# Shaping a nanobody against a bacterial DUF3037 protein

The target was a DUF3037 domain-containing protein from bacteria.

Target sequence: MPMPDSADQPRPQSHPYEYALIRVVPRVDREEFVNVGVILLCRTLHFLDLRLRVDEARLLALHPGVDLDQVRAHLALIPQVMAGAGPFAGLDRAERFRWVAAPHSTTVQASPIHSGLCQDPVTALEQIFNKMVG

Starting nanobody, numbered sequentially along the chain: EVQLVESGGGLVQPGGSLRLSCAASGGTSGLRHVGWFRQAPGKEREFVAAILVDVGITAYADSVKGRFTISADNSKNTAYLQMNSLKPEDTAVYYCAKLGLFSPIDWGQGTLVTVSS

Predicted starting complex, target first:
């Protein structure tokens, strides 16, 4: 009796996603960083979202001279890109992701883009954030 | 699904103030990253202000910087737009939206702000 592996049971949907870590680099010449966020794109579910946490004590412990106001000013570009402000108005979801995840030579940088599979991109974002940032 | 409800619009004289609210209901995710947008008659919807609630980082359109302040109250799942020194060119329907989601289902009906003598 072939019961538990029925072809009629719905299978969980797996969706490919991409993510990048958002980093603060207090001294570019030392190549030391603190992860401060995750941005995640899931094209098939029309999902683009991010989580941020800037642990200022860790940044100061790494470099006491870090300019936290400058860090916050650089991070303020992110809501402009995400919202489609000014020159970003014509960008679609994937283009906004790539803008945030683009290589930078400033105190705010991104990791290489990584990929995975998820059933729920909200859960995937939270799990990656807790592991890599939190 | 998250539903956003704007409120607080109305008729105000130039130089006056209004405070708009954006309350989220339904769904399990709260307002993390919120934007305010506006659409004047015959114009495209344009960016006004945004906040990354996790870190309190804000951004403003040049036309409203110094006059408008965006904020959020996580305990009430509500974002606010304080609009001061209002001008006739601020007349528009104002919308709030979760950033990164551009589906029409994520937009509310908006709240009308009219700045007129």
């Amino acid at each position: 009796m072939p019961m538990p592996d029925s072809a009629d049971q719905p299978r969980p949907q797996s969706h490919p996603y991409e993510y990048a870590l958002i980093r603060v680099v207090p001294r570019v010449d030392r190549e030391e960083f603190v992860n401060v966020g995750v941005i995640l794109l899931c094209r098939t579910l029309h999902f683009l979202d991010l989580r941020l946490r800037v642990d200022e004590a860790r940044l100061l412990a790494l470099h006491p001279g870090v300019d936290l106001d400058q860090v916050r000013a650089h991070l303020a570009l992110i809501p402009q890109v995400m919202a489609g402000a000014g020159p970003f108005a014509g960008l679609d979801r994937a283009e906004r992701f790539r803008w945030v995840a683009a290589p930078h030579s400033t105190t705010v940088q991104a990791s290489p883009i990584h990929s995975g599979l998820c059933q729920d991109p909200v859960t995937a974002l939270e799990q990656i954030f807790n592991k890599m940032v939190g | 699904e998250v539903q956003l409800v704007e409120s607080g619009g109305g008729l105000v004289q130039p130089g006056g103030s209004l405070r708009l609210s954006c309350a989220a209901s339904g769904g399990t995710s709260g307002l993390r990253h919120v934007g305010w947008f506006r659409q004047a008659p015959g114009k495209e919807r344009e960016f006004v202000a945004a906040i990354l609630v996790d870190v309190g980082i804000t951004a403003y359109a040049d036309s409203v910087k110094g006059r408008f302040t965006i904020s959020a109250d996580n305990s009430k799942n509500t974002a606010y737009l304080q609009m001061n020194s209002l001008k006739p060119e601020d007349t528009a329907v104002y919308y709030c939206a979760k950033l990164g989601l551009f589906s029409p289902i994520d937009w509310g009906q908006g709240t009308l702000v009219t700045v007129s003598s």

Nothing here was measured experimentally; the structures and binding effects are all computed predictions.

The first step put serine in place of Asp54, in the binder's CDR2 loop, and the predicted effect was strongly negative. Aspartate had formed a salt bridge with target Arg51 and a hydrogen bond to the backbone of target Leu52. With serine, which is shorter and uncharged, the binder could not be placed reliably, suggesting that the charge pair was an anchor. Asp54 stayed.

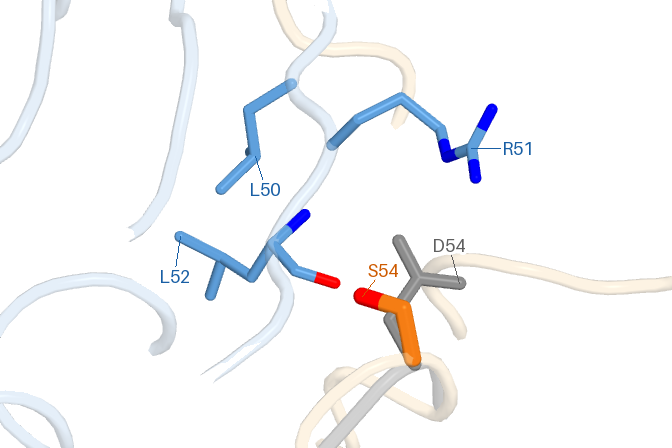
Serine (orange) in place of Asp54 (gray), laid onto the earlier pose, with target Leu50, Arg51 and Leu52 in blue. Dashes in these pictures mark polar contacts in a single prediction; the description keeps to bonds found in a majority of the models.

Asparagine in place of Ser103, in CDR3, was expected to help. Neither residue touched the target consistently, and binder Leu52 and Asp54 both lost their packing against target Leu52, so the contacts did not explain the gain. This variant became the best design so far.

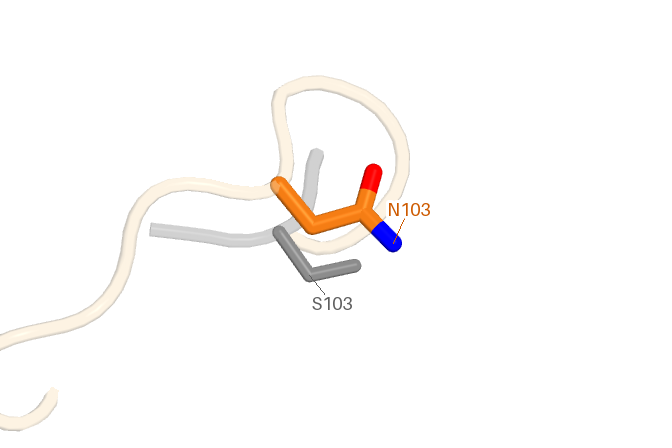
Asparagine in place of Ser103, with no target residue near enough to draw.

Next came asparagine in place of Ile57, in CDR2, which was expected to hurt badly. Isoleucine had rested against Leu75 and Ala76 on a target helix, and the variant had no dependable binding pose. A polar amide was probably a poor match for that greasy patch, and the swap was dropped.

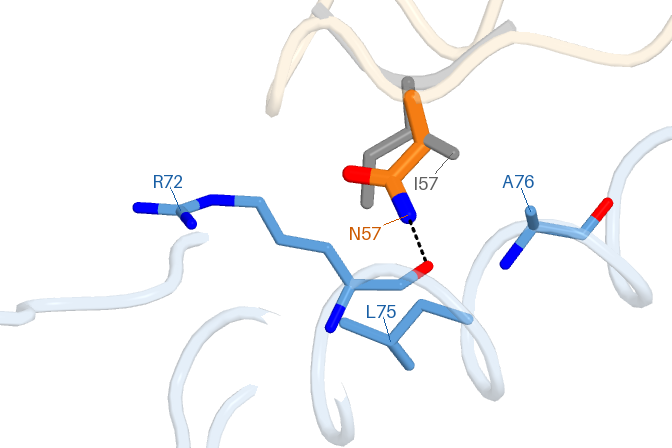
Asparagine in place of Ile57, beside target Arg72, Leu75 and Ala76.

With tyrosine in place of Gly56, also in CDR2, the predicted effect was about neutral. Glycine had made no lasting contact in the best design so far. Tyrosine gained a hydrogen bond to target Arg72, though through its backbone rather than its ring, while binder Leu99 slipped off target Pro79. Gly56 was retained.

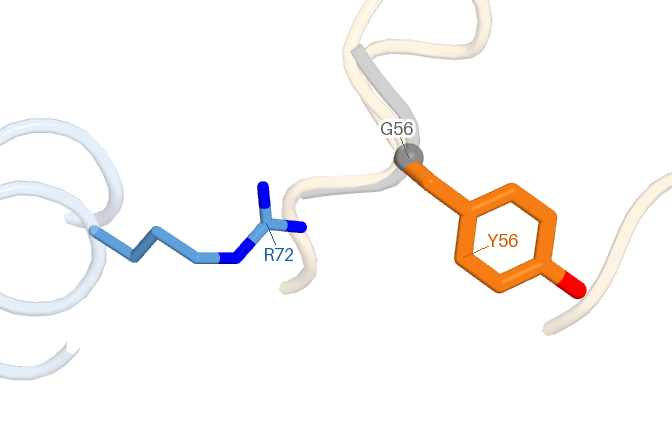
Tyrosine in place of Gly56, with target Arg72.

One step combined alanine in place of binder Leu52, in CDR2, with tyrosine in place of Phe102, in CDR3. The predicted effect was sharply negative, and the pair was set aside. Leucine had leaned on target Pro79 and phenylalanine on target Arg93, but the variant settled into no convincing pose. Trimming leucine may have left a hydrophobic gap, although this step could not separate the two swaps.

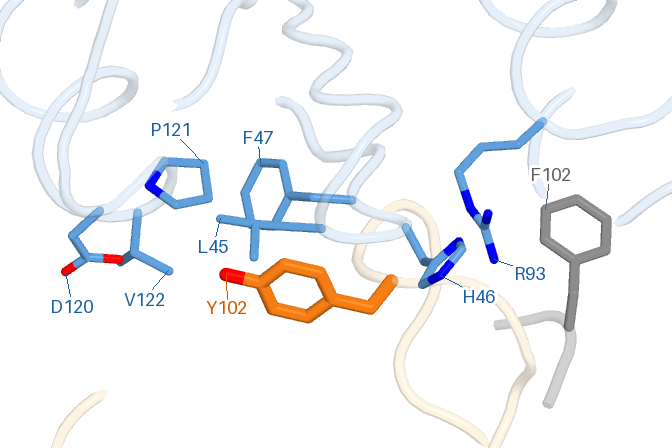
Tyrosine in place of Phe102, laid onto the earlier pose, among target residues including Leu45, Phe47, Arg93 and Asp120.

Histidine in place of Arg32, in CDR1, together with tyrosine in place of Phe102, had a positive predicted effect. Arginine had made salt bridges to target Asp49 and Glu126, but it also sat close to the like charge of target Arg51. Histidine, usually neutral, gave up those bridges, kept the packing against Arg51 and hydrogen-bonded to it. The ring at binder position 102 moved from target Arg93 to Asp92 and Arg96.

Elsewhere, binder Leu52 regained target Leu52, binder Ile57 reached target Arg72, and binder His33 lost its hydrogen bond to the backbone of target Leu50. Relief of charge repulsion may have contributed, but neither swap could be credited alone, and both were carried forward. Since tyrosine was tolerated here, alanine became the likelier culprit in the previous step.

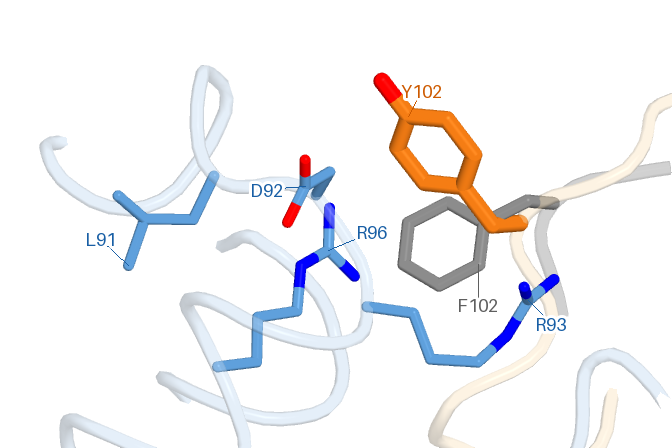
Tyrosine in place of Phe102, near target Leu91, Asp92, Arg93 and Arg96.

Isoleucine in place of Tyr102 was expected to hurt. Where the tyrosine had lain against target Asp92 and Arg96, isoleucine only grazed target Arg93. Binder Leu99 and Gly100 also lost their hold on target Met82. A broad aromatic ring seemed to support this loop better than a branched side chain, so tyrosine remained.

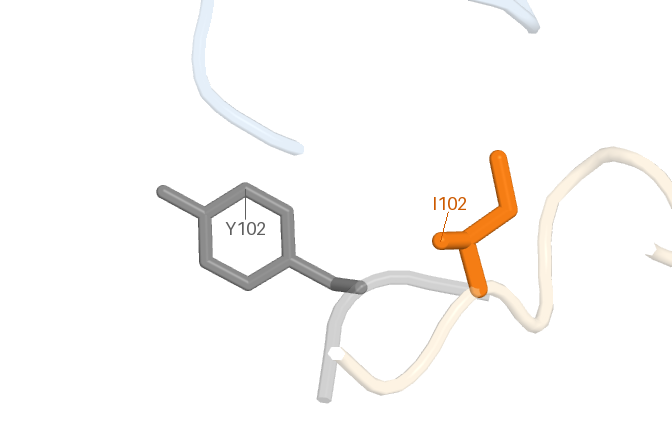
Isoleucine in place of Tyr102, with the old binder laid onto the new pose and no target residue within drawing range.

For tyrosine in place of Asp54, the predicted effect was heavily negative. The salt bridge to target Arg51 disappeared, and the ring found no stable partner. Binder Val55, Ile57 and Leu99 also lost packing against target Val54, Arg72 and Met82, respectively. Bulk was apparently no substitute for charge, and the swap was discarded.

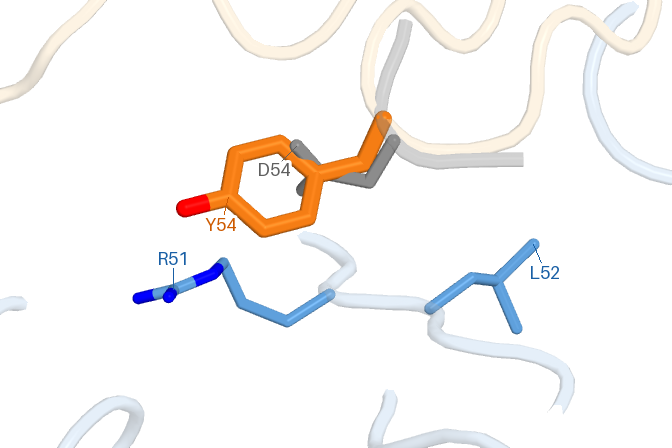
Tyrosine in place of Asp54, beside target Arg51 and Leu52.

Two CDR2 swaps, glutamine in place of Asp54 and leucine in place of Ala59, were together expected to hurt a great deal. Aspartate had paired with target Arg51 and alanine had sat against target Gln80, whereas the variant gave no trustworthy pose. Neutral glutamine could not form a salt bridge, and leucine may have crowded the target helix. Either could have been responsible, and neither was kept.

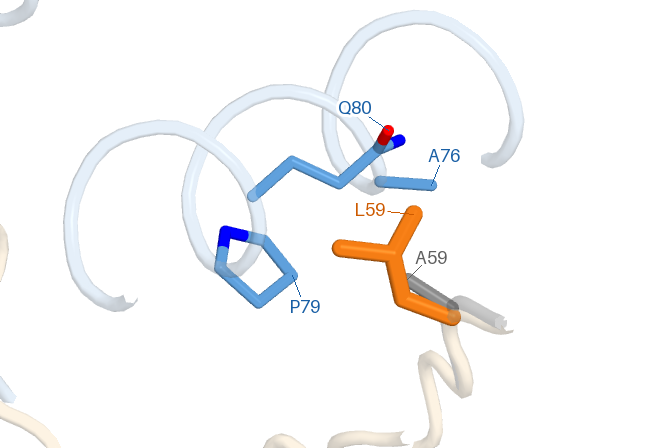
Leucine in place of Ala59, laid onto the earlier pose, with target Ala76, Pro79 and Gln80.

Glycine in place of Leu101, in CDR3, brought a positive predicted effect. Leucine had had no regular partner, while glycine formed a backbone-to-backbone hydrogen bond with Leu48 on a target strand. Binder Tyr102 now met target Leu45 and Phe47, and binder His33 recovered its bond to target Leu50. In exchange, binder Leu99 left target Pro79 and Met82, and binder Gly100 lost its backbone bond to that methionine. Glycine's small size and flexibility probably let the loop lie closer to the strand. This became the best design so far.

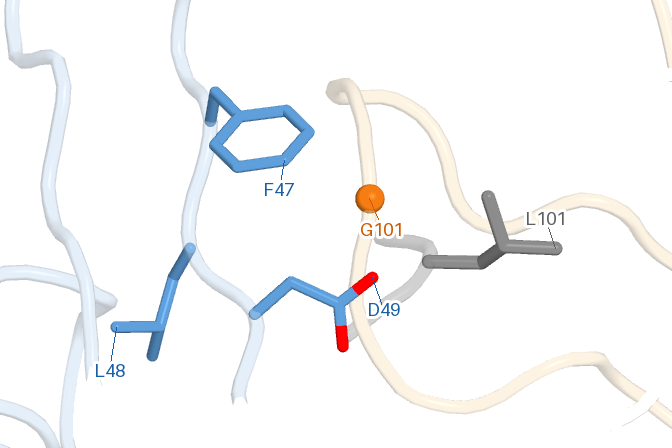
Glycine in place of Leu101, with the old binder laid onto the new pose, beside target Phe47, Leu48 and Asp49.

The next step paired glutamate in place of Asp54 with arginine in place of Gly100, in CDR3, and its predicted effect was strongly negative. Aspartate had held target Arg51, and glycine had just brushed target Leu48, Asp49 and Met82. The variant could not be positioned with any certainty. Glutamate kept the charge but lengthened its reach, while arginine may have been too large for the space. The cause remained unresolved, and both swaps were dropped.

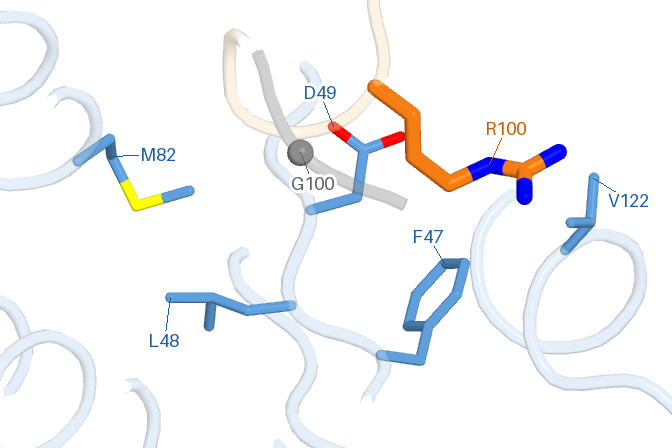
Arginine in place of Gly100, with target Phe47, Leu48, Asp49, Met82 and Val122.

Methionine in place of Gly101 was expected to hurt. The backbone bond to target Leu48 vanished, and methionine made no sustained contact of its own. Binder Tyr102 left target Leu45 and Phe47 for Arg96, binder Leu99 returned to target Pro79, and binder His33 lost its bond to target Leu50. A long side chain seemed to push the loop back toward its earlier arrangement, so glycine stayed.

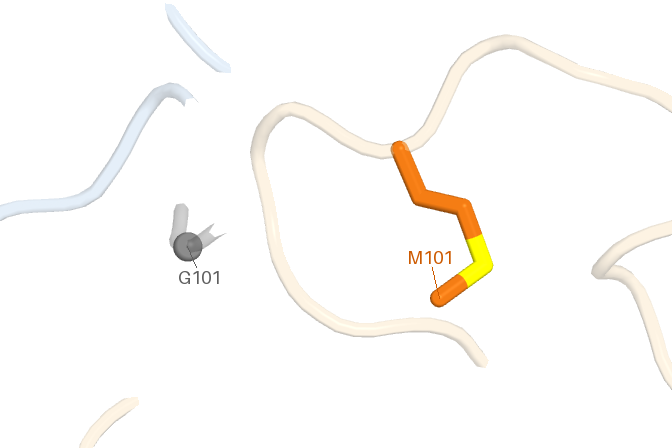
Methionine in place of Gly101, with the old binder laid onto the new pose and no target residue close enough to show.

Putting valine in place of His33, in CDR1, was expected to help. Histidine had hydrogen-bonded to target Asp49 and the backbone of target Leu50. Valine gave up those bonds but kept the packing against Leu50 and added target Met82, suggesting that this spot suited a compact hydrophobic group. Binder Asp54 also regained its packing and hydrogen bond with target Leu52, and the backbone of binder Leu99 bonded to target Arg93. The swap joined the best design so far.

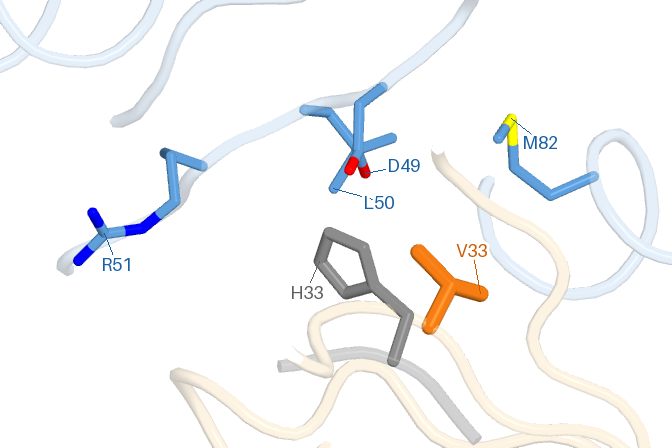
Valine in place of His33, among target Asp49, Leu50, Arg51 and Met82.

With valine in place of His32, the predicted effect was negative. Histidine had rested on target Arg51, and valine touched both that residue and target Leu50. However, the backbones of binder Leu99 and Gly101 lost their hydrogen bonds to target Arg93, which may have outweighed the added packing. His32 was kept.

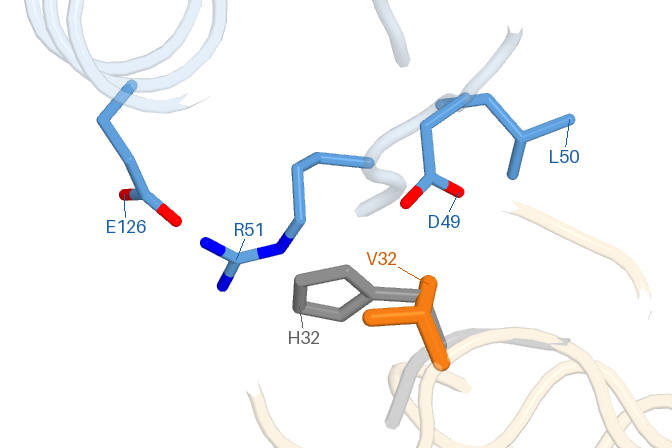
Valine in place of His32, with target Asp49, Leu50, Arg51 and Glu126.

Alanine in place of Gly101 had a negative predicted effect. It preserved the backbone bond to target Leu48 but lost glycine's bonds to target Asp49 and Arg93. Backbone bonds from binder Val55 to target Arg72 and from binder Leu99 to target Arg93 went too. Even a methyl group appeared to disturb the fit, and glycine remained.

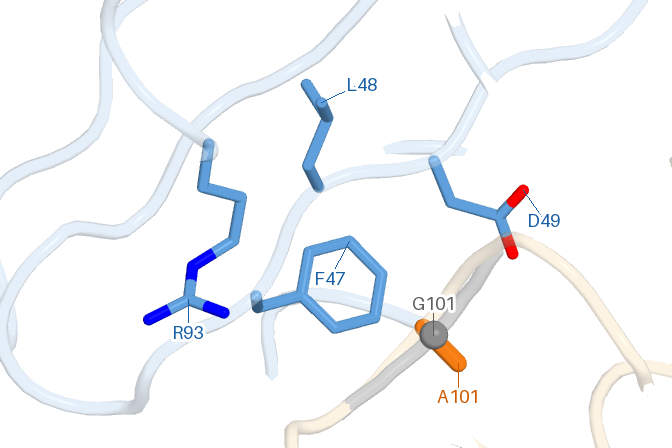
Alanine in place of Gly101, beside target Phe47, Leu48, Asp49 and Arg93.

The best design overall carried His32, Val33, Gly101, Tyr102 and Asn103. Relative to the starting nanobody, their combined predicted effect was strongly positive, and the interface was modelled with confidence.

Final sequence: EVQLVESGGGLVQPGGSLRLSCAASGGTSGLHVVGWFRQAPGKEREFVAAILVDVGITAYADSVKGRFTISADNSKNTAYLQMNSLKPEDTAVYYCAKLGGYNPIDWGQGTLVTVSS

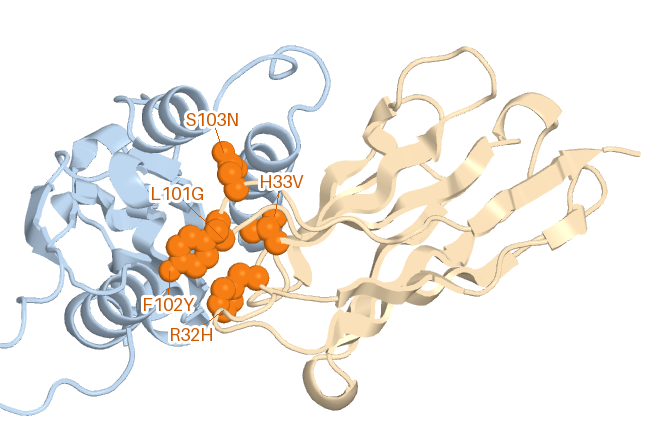
The whole final complex, with the target in pale blue, the binder in pale orange and the side chains that differ from the start as orange spheres.

Against this target, the predictions favored a CDR2 that combined a charged anchor with hydrophobic packing. Binder Asp54 paired with target Arg51, binder Leu52 covered target Leu52, Ile78 and Pro79, and binder Ile57 lay along target Arg72, Leu75 and Ala76. Every variant that replaced one of these binder residues was predicted to fare far worse, although some carried a second swap. In CDR1, the favored arrangement was histidine at position 32 against target Arg51, with a compact hydrophobic valine at 33 against target Leu50 and Met82.

In CDR3, the predictions favored a backbone able to hydrogen-bond along the target strand, as binder Gly101 did with target Leu48 and binder Asn103 ultimately did with target His46. Between them, an aromatic Tyr102 packed against target Leu45, Phe47 and Pro121 and bonded to target Asp120. They argued against removing the charge at binder position 54, making 57 polar, putting valine at 32, losing the ring at 102, adding a side chain at 101 and, more tentatively, shrinking 52.